# Designing a minibinder for an Eggerthellaceae nitroreductase domain-containing protein

Target sequence: MRGSIMNQPNETPTLDGSFPRKGLGNPNHFDGSPNETLETIFSRRTIRRFTNEPIAPEVLGMIVDAGLRAPNGGGCQAVIMLVSQNAEVNRNLGRISLQMYHDGYYHVSDAQPSAADDLSMKDGFYGAPVSITVFTPSIWEVGQFDAAMSIENMTLAAWSLGIGSCCVARAKETFETEYGMQVRRDAGIPDDYTAQLHLVLGHPKSTARDRRELYPNRVAWI

Starting binder: SEVRRKAERLRRRIRRMLRESRRNGSLSPSAVAFLERVLAKLEEALETGDLTRMGGLIFAMKS

A model of the two together, with the target as the first chain:
């Protein structure tokens, strides 16, 4: 275990007691074209094939920070994260996740098969060099919403930095296995927290596809 | 108000949970810290009369 787990700003920048209050709201305005934020949102695609290149620490740090800054219930900051750059741990968690899907005999789509549908894919984390599992206190009824918003902030931050990612379900069940429980104990994740979702990350191996075509009739206006 | 009464019950429940954990260690240190943050937000909402925040915290906690 290296470094502080519950990060405090140790070199709390000398706070002079007066913070510049940025903006007075959102300074952007619509000029007829998507800005960089909208382009990131519109162009982001799930990536399931990664190179072996590790993610630079400063890049990963920005992604994690984005996740910690997501909106959350009551401002209570329920999310904690297990960030794993350990290839053996990631491979084993991925294998366990894949096994749980096979145990359920679940098929999602012939058009875009998941790892459960493609037996040549031997790792439910797609061989990604980084996994992040988001946990929230088990008593926190809205923890899954906090986790989902945190994950989505991280997918967008990653994409804006050239990093691909994929959200992986069944984190709760994966971390209830003997191996998963050992991993979370070794990492200091408290037993009264629930794993909500994984995000796996890496440099993309495949070319980004065109933006998805959206199904119609999903918006009601009043 | 009904929402305020529910918020006050939640405050008592969280205080009780924290007291019991100090005696028997039933909550992890992280869960204690989290519940202390929930309690602080709840006390602020009660002090300022913010019914929307009271309701959100009531909804967010498993009964």
């Amino acid at each position: 275990m290296r470094g502080s787990i519950m990060n405090q700003p140790n070199e709390t920048p000398t706070l002079d007691g007066s913070f510049p209050r940025k903006g007075l709201g959102n300074p952007n305005h619509f000029d007829g074209s998507p800005n960089e934020t909208l382009e990131t949102i519109f162009s982001r695609r799930t990536i399931r094939r990664f190179t072996n290149e590790p993610i630079a620490p400063e890049v990963l740090g920005m992604i994690v920070d984005a996740g910690l800054r997501a909106p959350n219930g009551g401002g209570c900051q329920a999310v904690i994260m297990l960030v794993s750059q350990n290839a053996e741990v990631n491979r084993n968690l991925g294998r366990i996740s894949l096994q749980m899907y096979h145990d359920g005999y679940y098929h999602v789509s012939d058009a875009q098969p998941s790892a459960a549908d493609d037996l040549s894919m031997k790792d439910g984390f797609y061989g990604a060099p980084v996994s992040i599992t988001v946990f929230t206190p088990s008593i926190w009824e809205v923890g899954q919403f906090d986790a989902a918003m945190s994950i989505e902030n991280m997918t967008l931050a990653a994409w804006s930095l050239g990093i691909g990612s994929c959200c992986v379900a069944r984190a709760k069940e994966t971390f209830e296995t003997e191996y998963g429980m050992q991993v979370r104990r070794d990492a200091g994740i408290p037993d009264d927290y629930t794993a909500q979702l994984h995000l796996v990350l890496g440099h993309p191996k495949s070319t980004a596809r065109d933006r998805r075509e959206l199904y119609p009739n999903r918006v009601a206006w009043i | 108000s009904e929402v305020r009464r529910k918020a006050e019950r939640l405050r008592r429940r969280i205080r009780r949970m924290l007291r019991e954990s100090r005696r028997n260690g039933s909550l992890s240190p992280s869960a204690v810290a989290f519940l202390e943050r929930v309690l602080a937000k709840l006390e602020e909402a009660l002090e300022t009369g913010d019914l929307t925040r009271m309701g959100g915290l009531i909804f967010a906690m498993k009964s």

All structures and binding outcomes here are computed predictions, and none has been measured in an experiment.

## S28->R + L35->A + F59->M

Each candidate is compared with the parent sequence, the best design so far, which is initially the starting binder. The binder's loop residue S28 rests on target P190 and hydrogen-bonds to D192. L35, in helix 2, has no steady contact, and F59, in helix 3, meets target V142. Do these swaps hurt binding?

Prediction: Yes, binding suffers badly. No reliable pose emerges, so the three swaps cannot be judged separately.

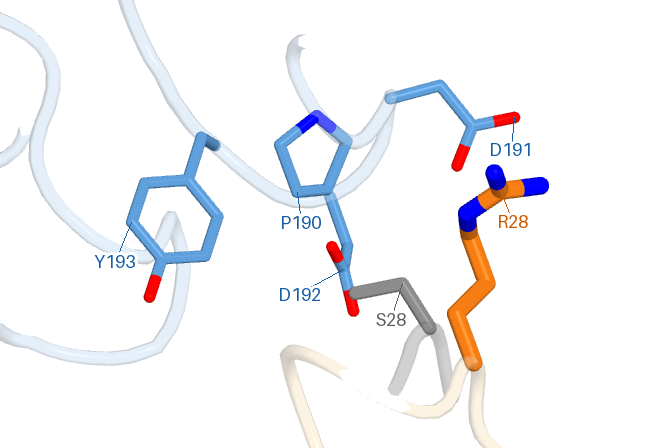
S28->R near target P190, D192 and Y193, with the old side chain gray, the new one orange and the target's residues blue. Dashes in these pictures mark polar contacts in a single prediction; the text goes by what most predictions agree on, which may be fewer bonds.

## A31->L

The binder's A31, in helix 2, only grazes target D192 and Y193. Is the leucine candidate a stronger binder?

Prediction: Yes, stronger. L31 packs against target P137 and D192, probably filling space that alanine leaves empty. This candidate becomes the parent sequence.

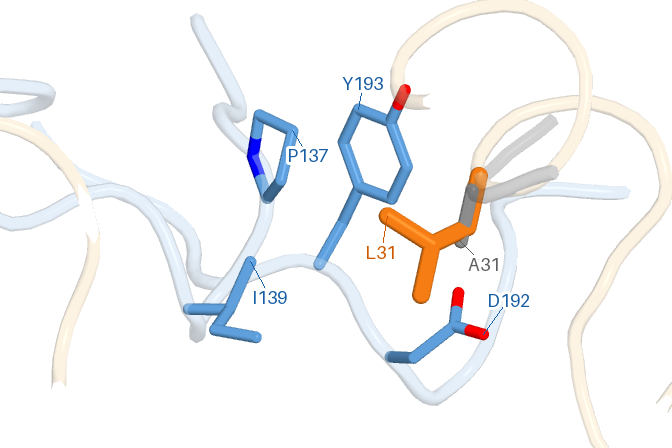
A31->L beside target P137, I139, D192 and Y193.

## M54->Q

M54, in binder helix 3, makes no lasting contact with the target. What is the verdict on glutamine?

Prediction: Detrimental. Q54 brushes target G74, while binder F59 loses its packing on V142. Methionine may help position helix 3, so the parent sequence retains it.

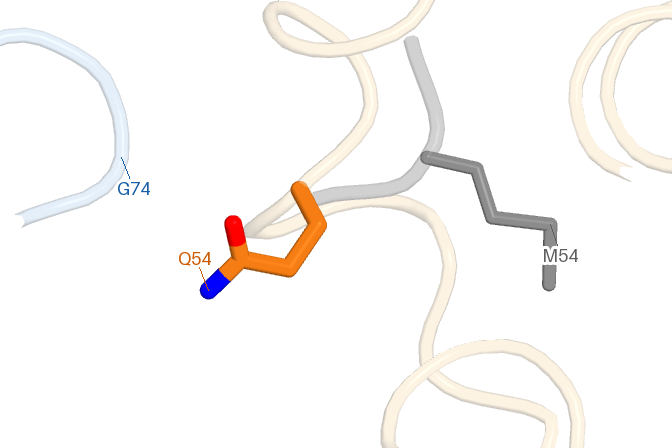
M54->Q near target G74, with the old binder laid onto the new pose.

## L27->M + L51->E + L57->F

The binder's loop residue L27 skims target D192. In helix 3, L51 has no steady contact and L57 lightly touches target G74, C76 and W140. How do these swaps affect affinity?

Prediction: Affinity increases. F57 now packs against all three residues, while M27 and E51 change no contacts of their own. Binder K62 loses its packing on I139 and E141 and its backbone bond to I139. The larger ring at 57 is a plausible source of the gain, though it is not tested alone. All three swaps carry forward.

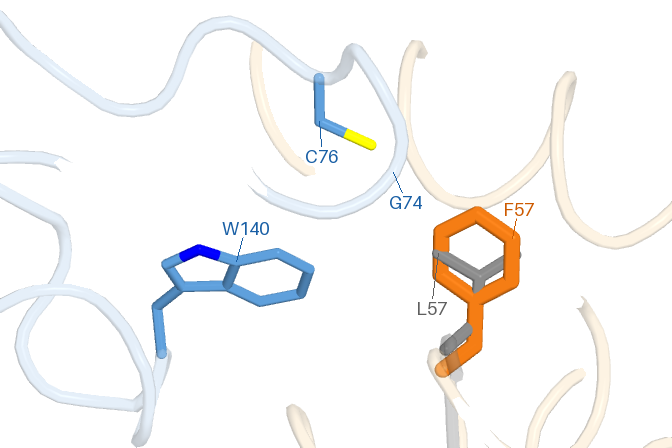
L57->F beside target G74, C76 and W140.

## K41->S + M61->R

Binder K41, in helix 2, lies against target G75 and C76, and M61, in helix 3, against I139 and W140. Keep, cut or indifferent?

Prediction: Cut; binding worsens sharply. The model cannot place this binder with confidence. Serine may be too short to replace lysine, or arginine's charge may suit the nonpolar I139 and W140 poorly.

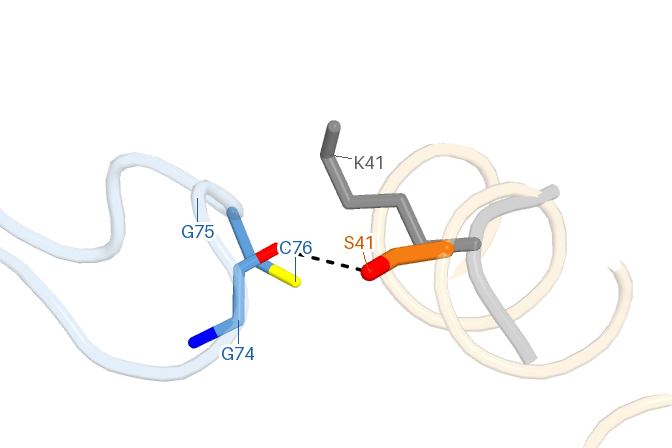
K41->S near target G74, G75 and C76.

## S28->V

Binder S28 touches target P190 and hydrogen-bonds to D192 through both backbone and side chain. Does valine hurt binding?

Prediction: Yes, severely, and the candidate is dropped. Again there is no dependable pose, this time from a single swap. Valine lacks a hydroxyl to offer the aspartate, and its branching may also strain the loop.

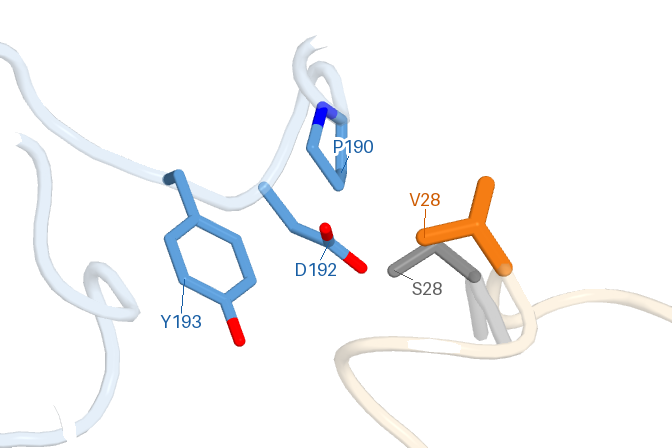
S28->V near target P190, D192 and Y193.

## V3->T + S30->L

V3, in binder helix 1, has no steady target contact. S30, in helix 2, packs on target Y193 and shares a backbone hydrogen bond with it. Does this candidate bind more strongly?

Prediction: Yes, it does. L30 preserves both interactions and also reaches target P190, whereas T3 stays off the interface. The added nonpolar packing is the likelier cause, and both swaps join the parent sequence.

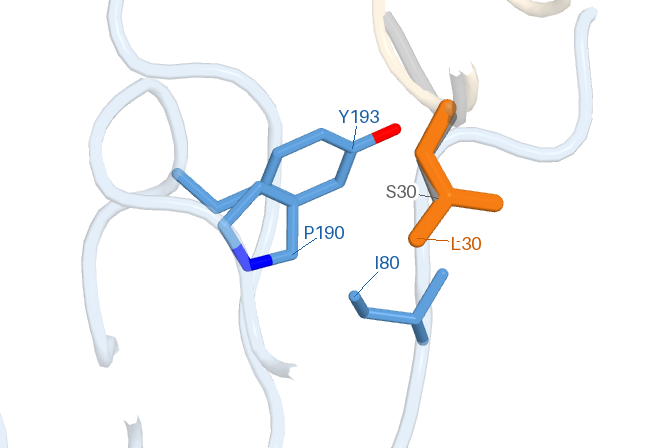
S30->L beside target I80, P190 and Y193.

## R37->H + F59->W

Binder R37 reaches from helix 2 to hydrogen-bond with the target backbone at C76 and Q77, while F59 rests on V142. What is the verdict on this pair?

Prediction: Strongly detrimental, so neither stays. H37 has no steady contact, and W59 only grazes V142. Histidine is probably too short to replace arginine's bonds, and tryptophan may fit awkwardly. Either could explain the loss.

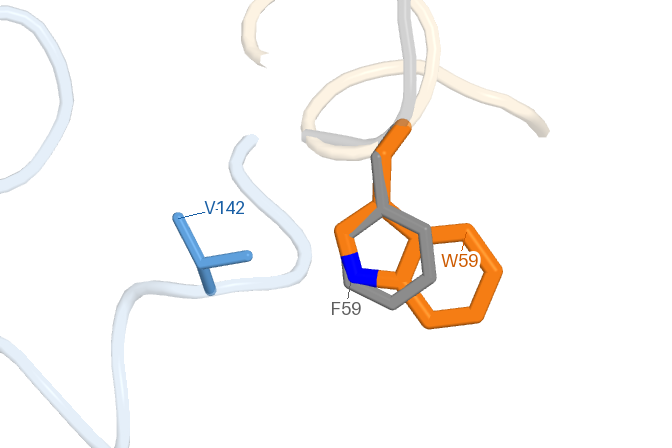
F59->W near target V142.

## L31->I

Binder L31 sits against target P137 and D192. What does its isomer do to affinity?

Prediction: Affinity decreases, and leucine stays. I31 retains both contacts and adds Y193, so contacts do not explain the drop. Isoleucine branches closer to the backbone, which may suit this helix less well.

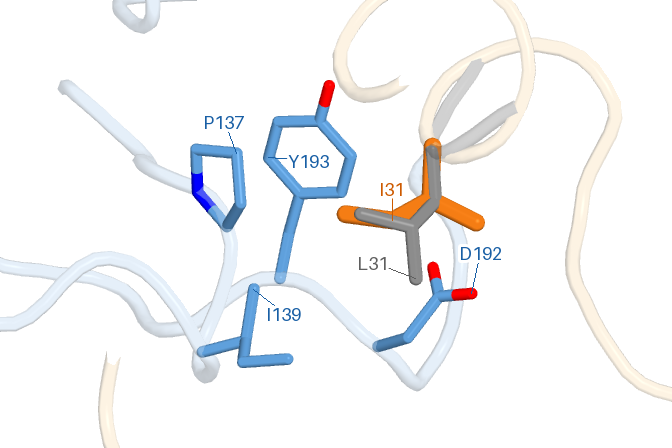
L31->I beside target P137, I139, D192 and Y193.

## M17->F + S28->T + L30->F

M17, in binder helix 1, packs on target I139. S28 engages P190 and D192, and L30 covers P190 and Y193, with a backbone bond to the latter. Keep, cut or indifferent?

Prediction: Cut; binding is much worse. F17 still meets I139, T28 preserves the bonds to D192, and binder K41 gains G74. F30 reaches target I80 but loses the backbone bond to Y193. That loss may matter, though the other swaps could contribute.

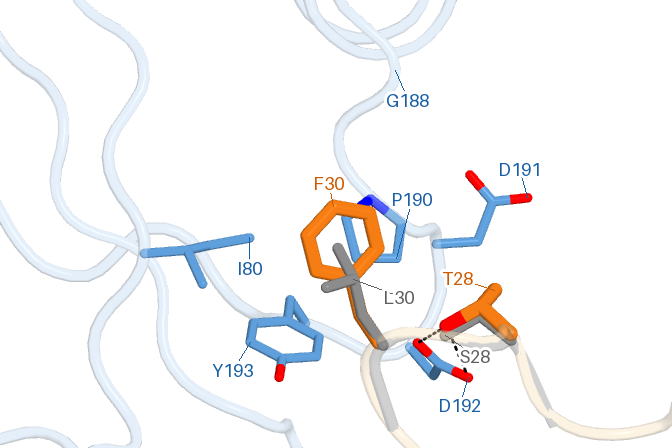
L30->F + S28->T near target I80, P190, D192 and Y193.

## L30->A + L31->Y + V38->I

In binder helix 2, L30 packs on target P190 and Y193, L31 on P137 and D192, and V38 on C76 and W140. Do these swaps harm binding?

Prediction: Yes, greatly, and none is retained. A30 holds on to Y193 but gives up P190. Y31 adds I139 and Y193, and I38 keeps valine's partners. Lost packing at 30 or crowding at 31 could be responsible.

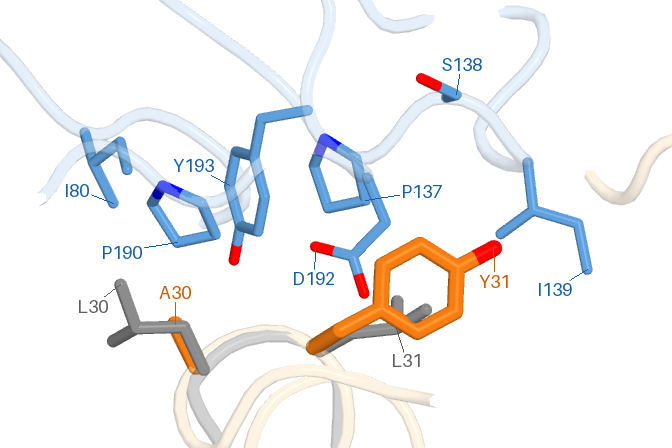
L31->Y + L30->A near target P137, I139, P190, D192 and Y193.

## F57->M + A60->I

In binder helix 3, F57 covers target G74, C76 and W140. A60 nestles against W140 and V142, with a backbone-to-backbone bond to E141. Is this candidate a stronger binder?

Prediction: No, it is far weaker and is set aside. M57 leaves W140 and barely reaches G74 and C76. I60 keeps alanine's contacts and adds G73, while binder K41 gains G74. Losing the ring probably costs packing, though isoleucine may also be too bulky.

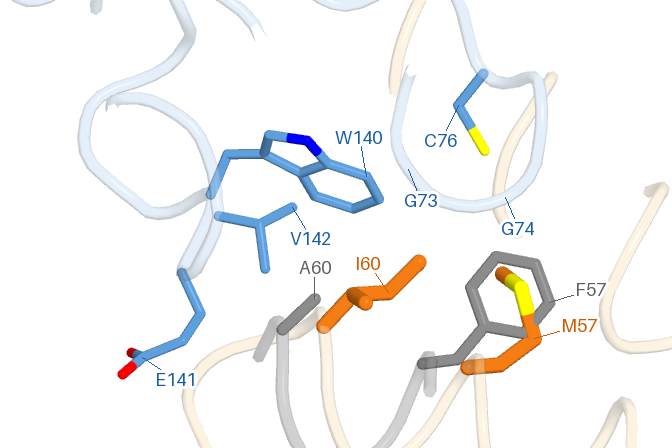
A60->I + F57->M near target G73, G74, C76, W140, E141 and V142.

## K41->R

Binder K41 runs along target G75 and C76. What is the verdict on arginine?

Prediction: Neutral. R41 keeps C76 and trades the G75 contact for a hydrogen bond to the G74 backbone. Either long, positive side chain seems to serve, and the parent sequence keeps lysine.

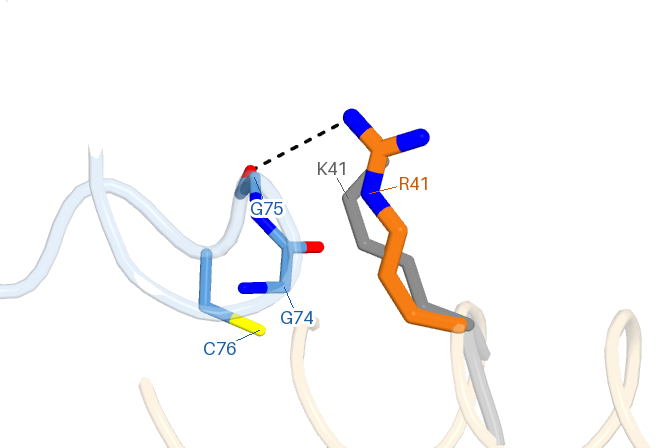
K41->R beside target G74, G75 and C76.

## L30->F + L31->I + K41->E

The binder's two leucines cover target P137, P190, D192 and Y193, while K41 meets G75 and C76. How does affinity respond to these swaps?

Prediction: Affinity falls steeply, and the parent sequence stands. F30 again gains I80 but loses the backbone bond to Y193. I31, already unfavorable alone, adds Y193, and E41 merely skims G74 and C76. Binder K62 regains its hold on I139, which apparently cannot offset these changes.

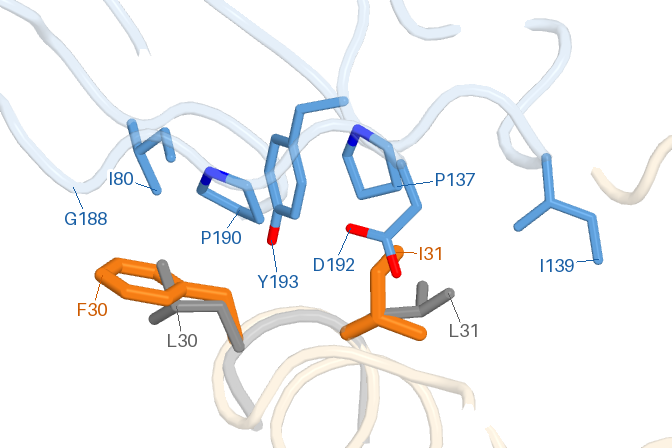
L30->F + L31->I near target I80, P137, P190, D192 and Y193.

## F34->V + V38->F

F34, in binder helix 2, spans target C76, A78, P137 and W140. One turn along, V38 shares C76 and W140. Keep, cut or indifferent?

Prediction: Cut; binding deteriorates greatly. V34 retains only A78, and F38 reaches just the partners valine had. Binder L31, L35 and K62 gain contacts around target S138 and I139, but M17 loses I139, R37 loses Q77 and F57 loses C76. Moving the ring seems to disturb the whole fit.

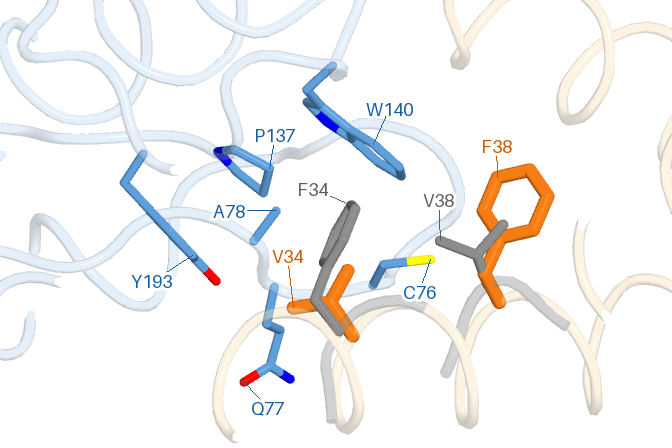
F34->V + V38->F near target C76, A78, P137 and W140.

## R13->V + M17->I

In binder helix 1, R13 brushes target I139 and M17 packs against it. Does this pair hurt binding?

Prediction: Yes, binding suffers, so both are discarded. Neither new residue touches the target steadily. These shorter, branched side chains probably cannot reach I139.

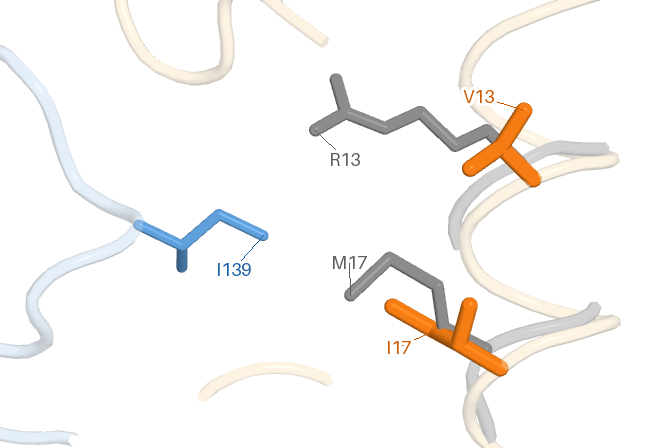
M17->I + R13->V near target I139.

## F34->M

Binder F34 contacts target C76, A78, P137 and W140. Does methionine make a stronger binder?

Prediction: No, a weaker one, and phenylalanine stays. M34 loses C76 while keeping the other three. A flexible chain likely fills this site less completely than a broad ring.

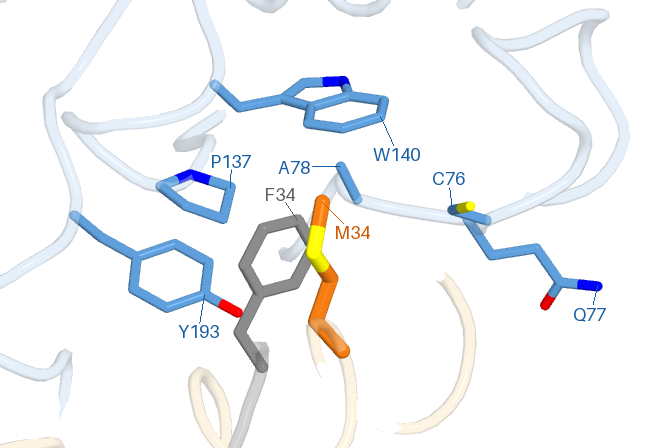
F34->M beside target C76, A78, P137 and W140.

## What this target wants from a binder

The best design carries V3->T + L27->M + S30->L + A31->L + L51->E + L57->F. It has a confidently modelled interface and is predicted to bind far better than the starting binder.

Final binder: SETRRKAERLRRRIRRMLRESRRNGSMSPLLVAFLERVLAKLEEALETGDETRMGGFIFAMKS

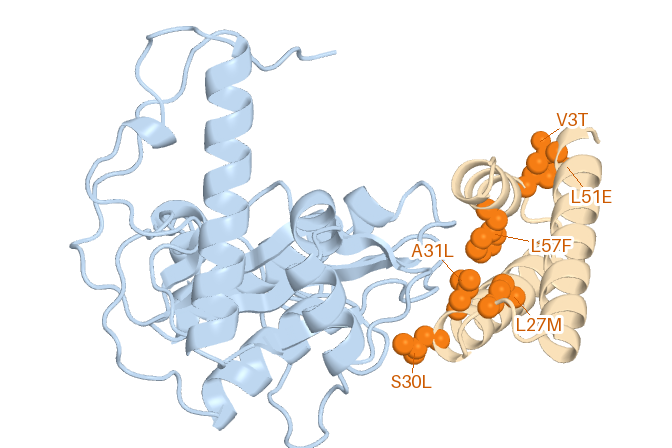
The final complex, with the target pale blue, the binder pale orange and side chains that differ from the start as orange spheres.

The predictions favor well-fitted nonpolar packing on the target's loops and strand residues. Around target C76 and W140, that means phenylalanine at binder positions 34 and 57, with V38 alongside. Leucines at 30 and 31 suit target P137, P190 and Y193. Binder M17 and M61 cover I139, while F59 and A60 meet V142. Of these, only positions 31 and 34 are tested alone.

The favored polar anchors are binder S28 at target D192, R37 at the C76 and Q77 backbone, and backbone bonds from binder 30 to Y193 and from 60 to E141. Position 41 accepts lysine or arginine.

The predictions argue against valine at 28, isoleucine at 31, methionine at 34 and glutamine at 54. Less directly, they discourage aromatic rings at 30 and 31 and shorter side chains at 17, 37 and 41. Extra contacts alone are a poor guide, since several candidates gain them and are still predicted to bind worse.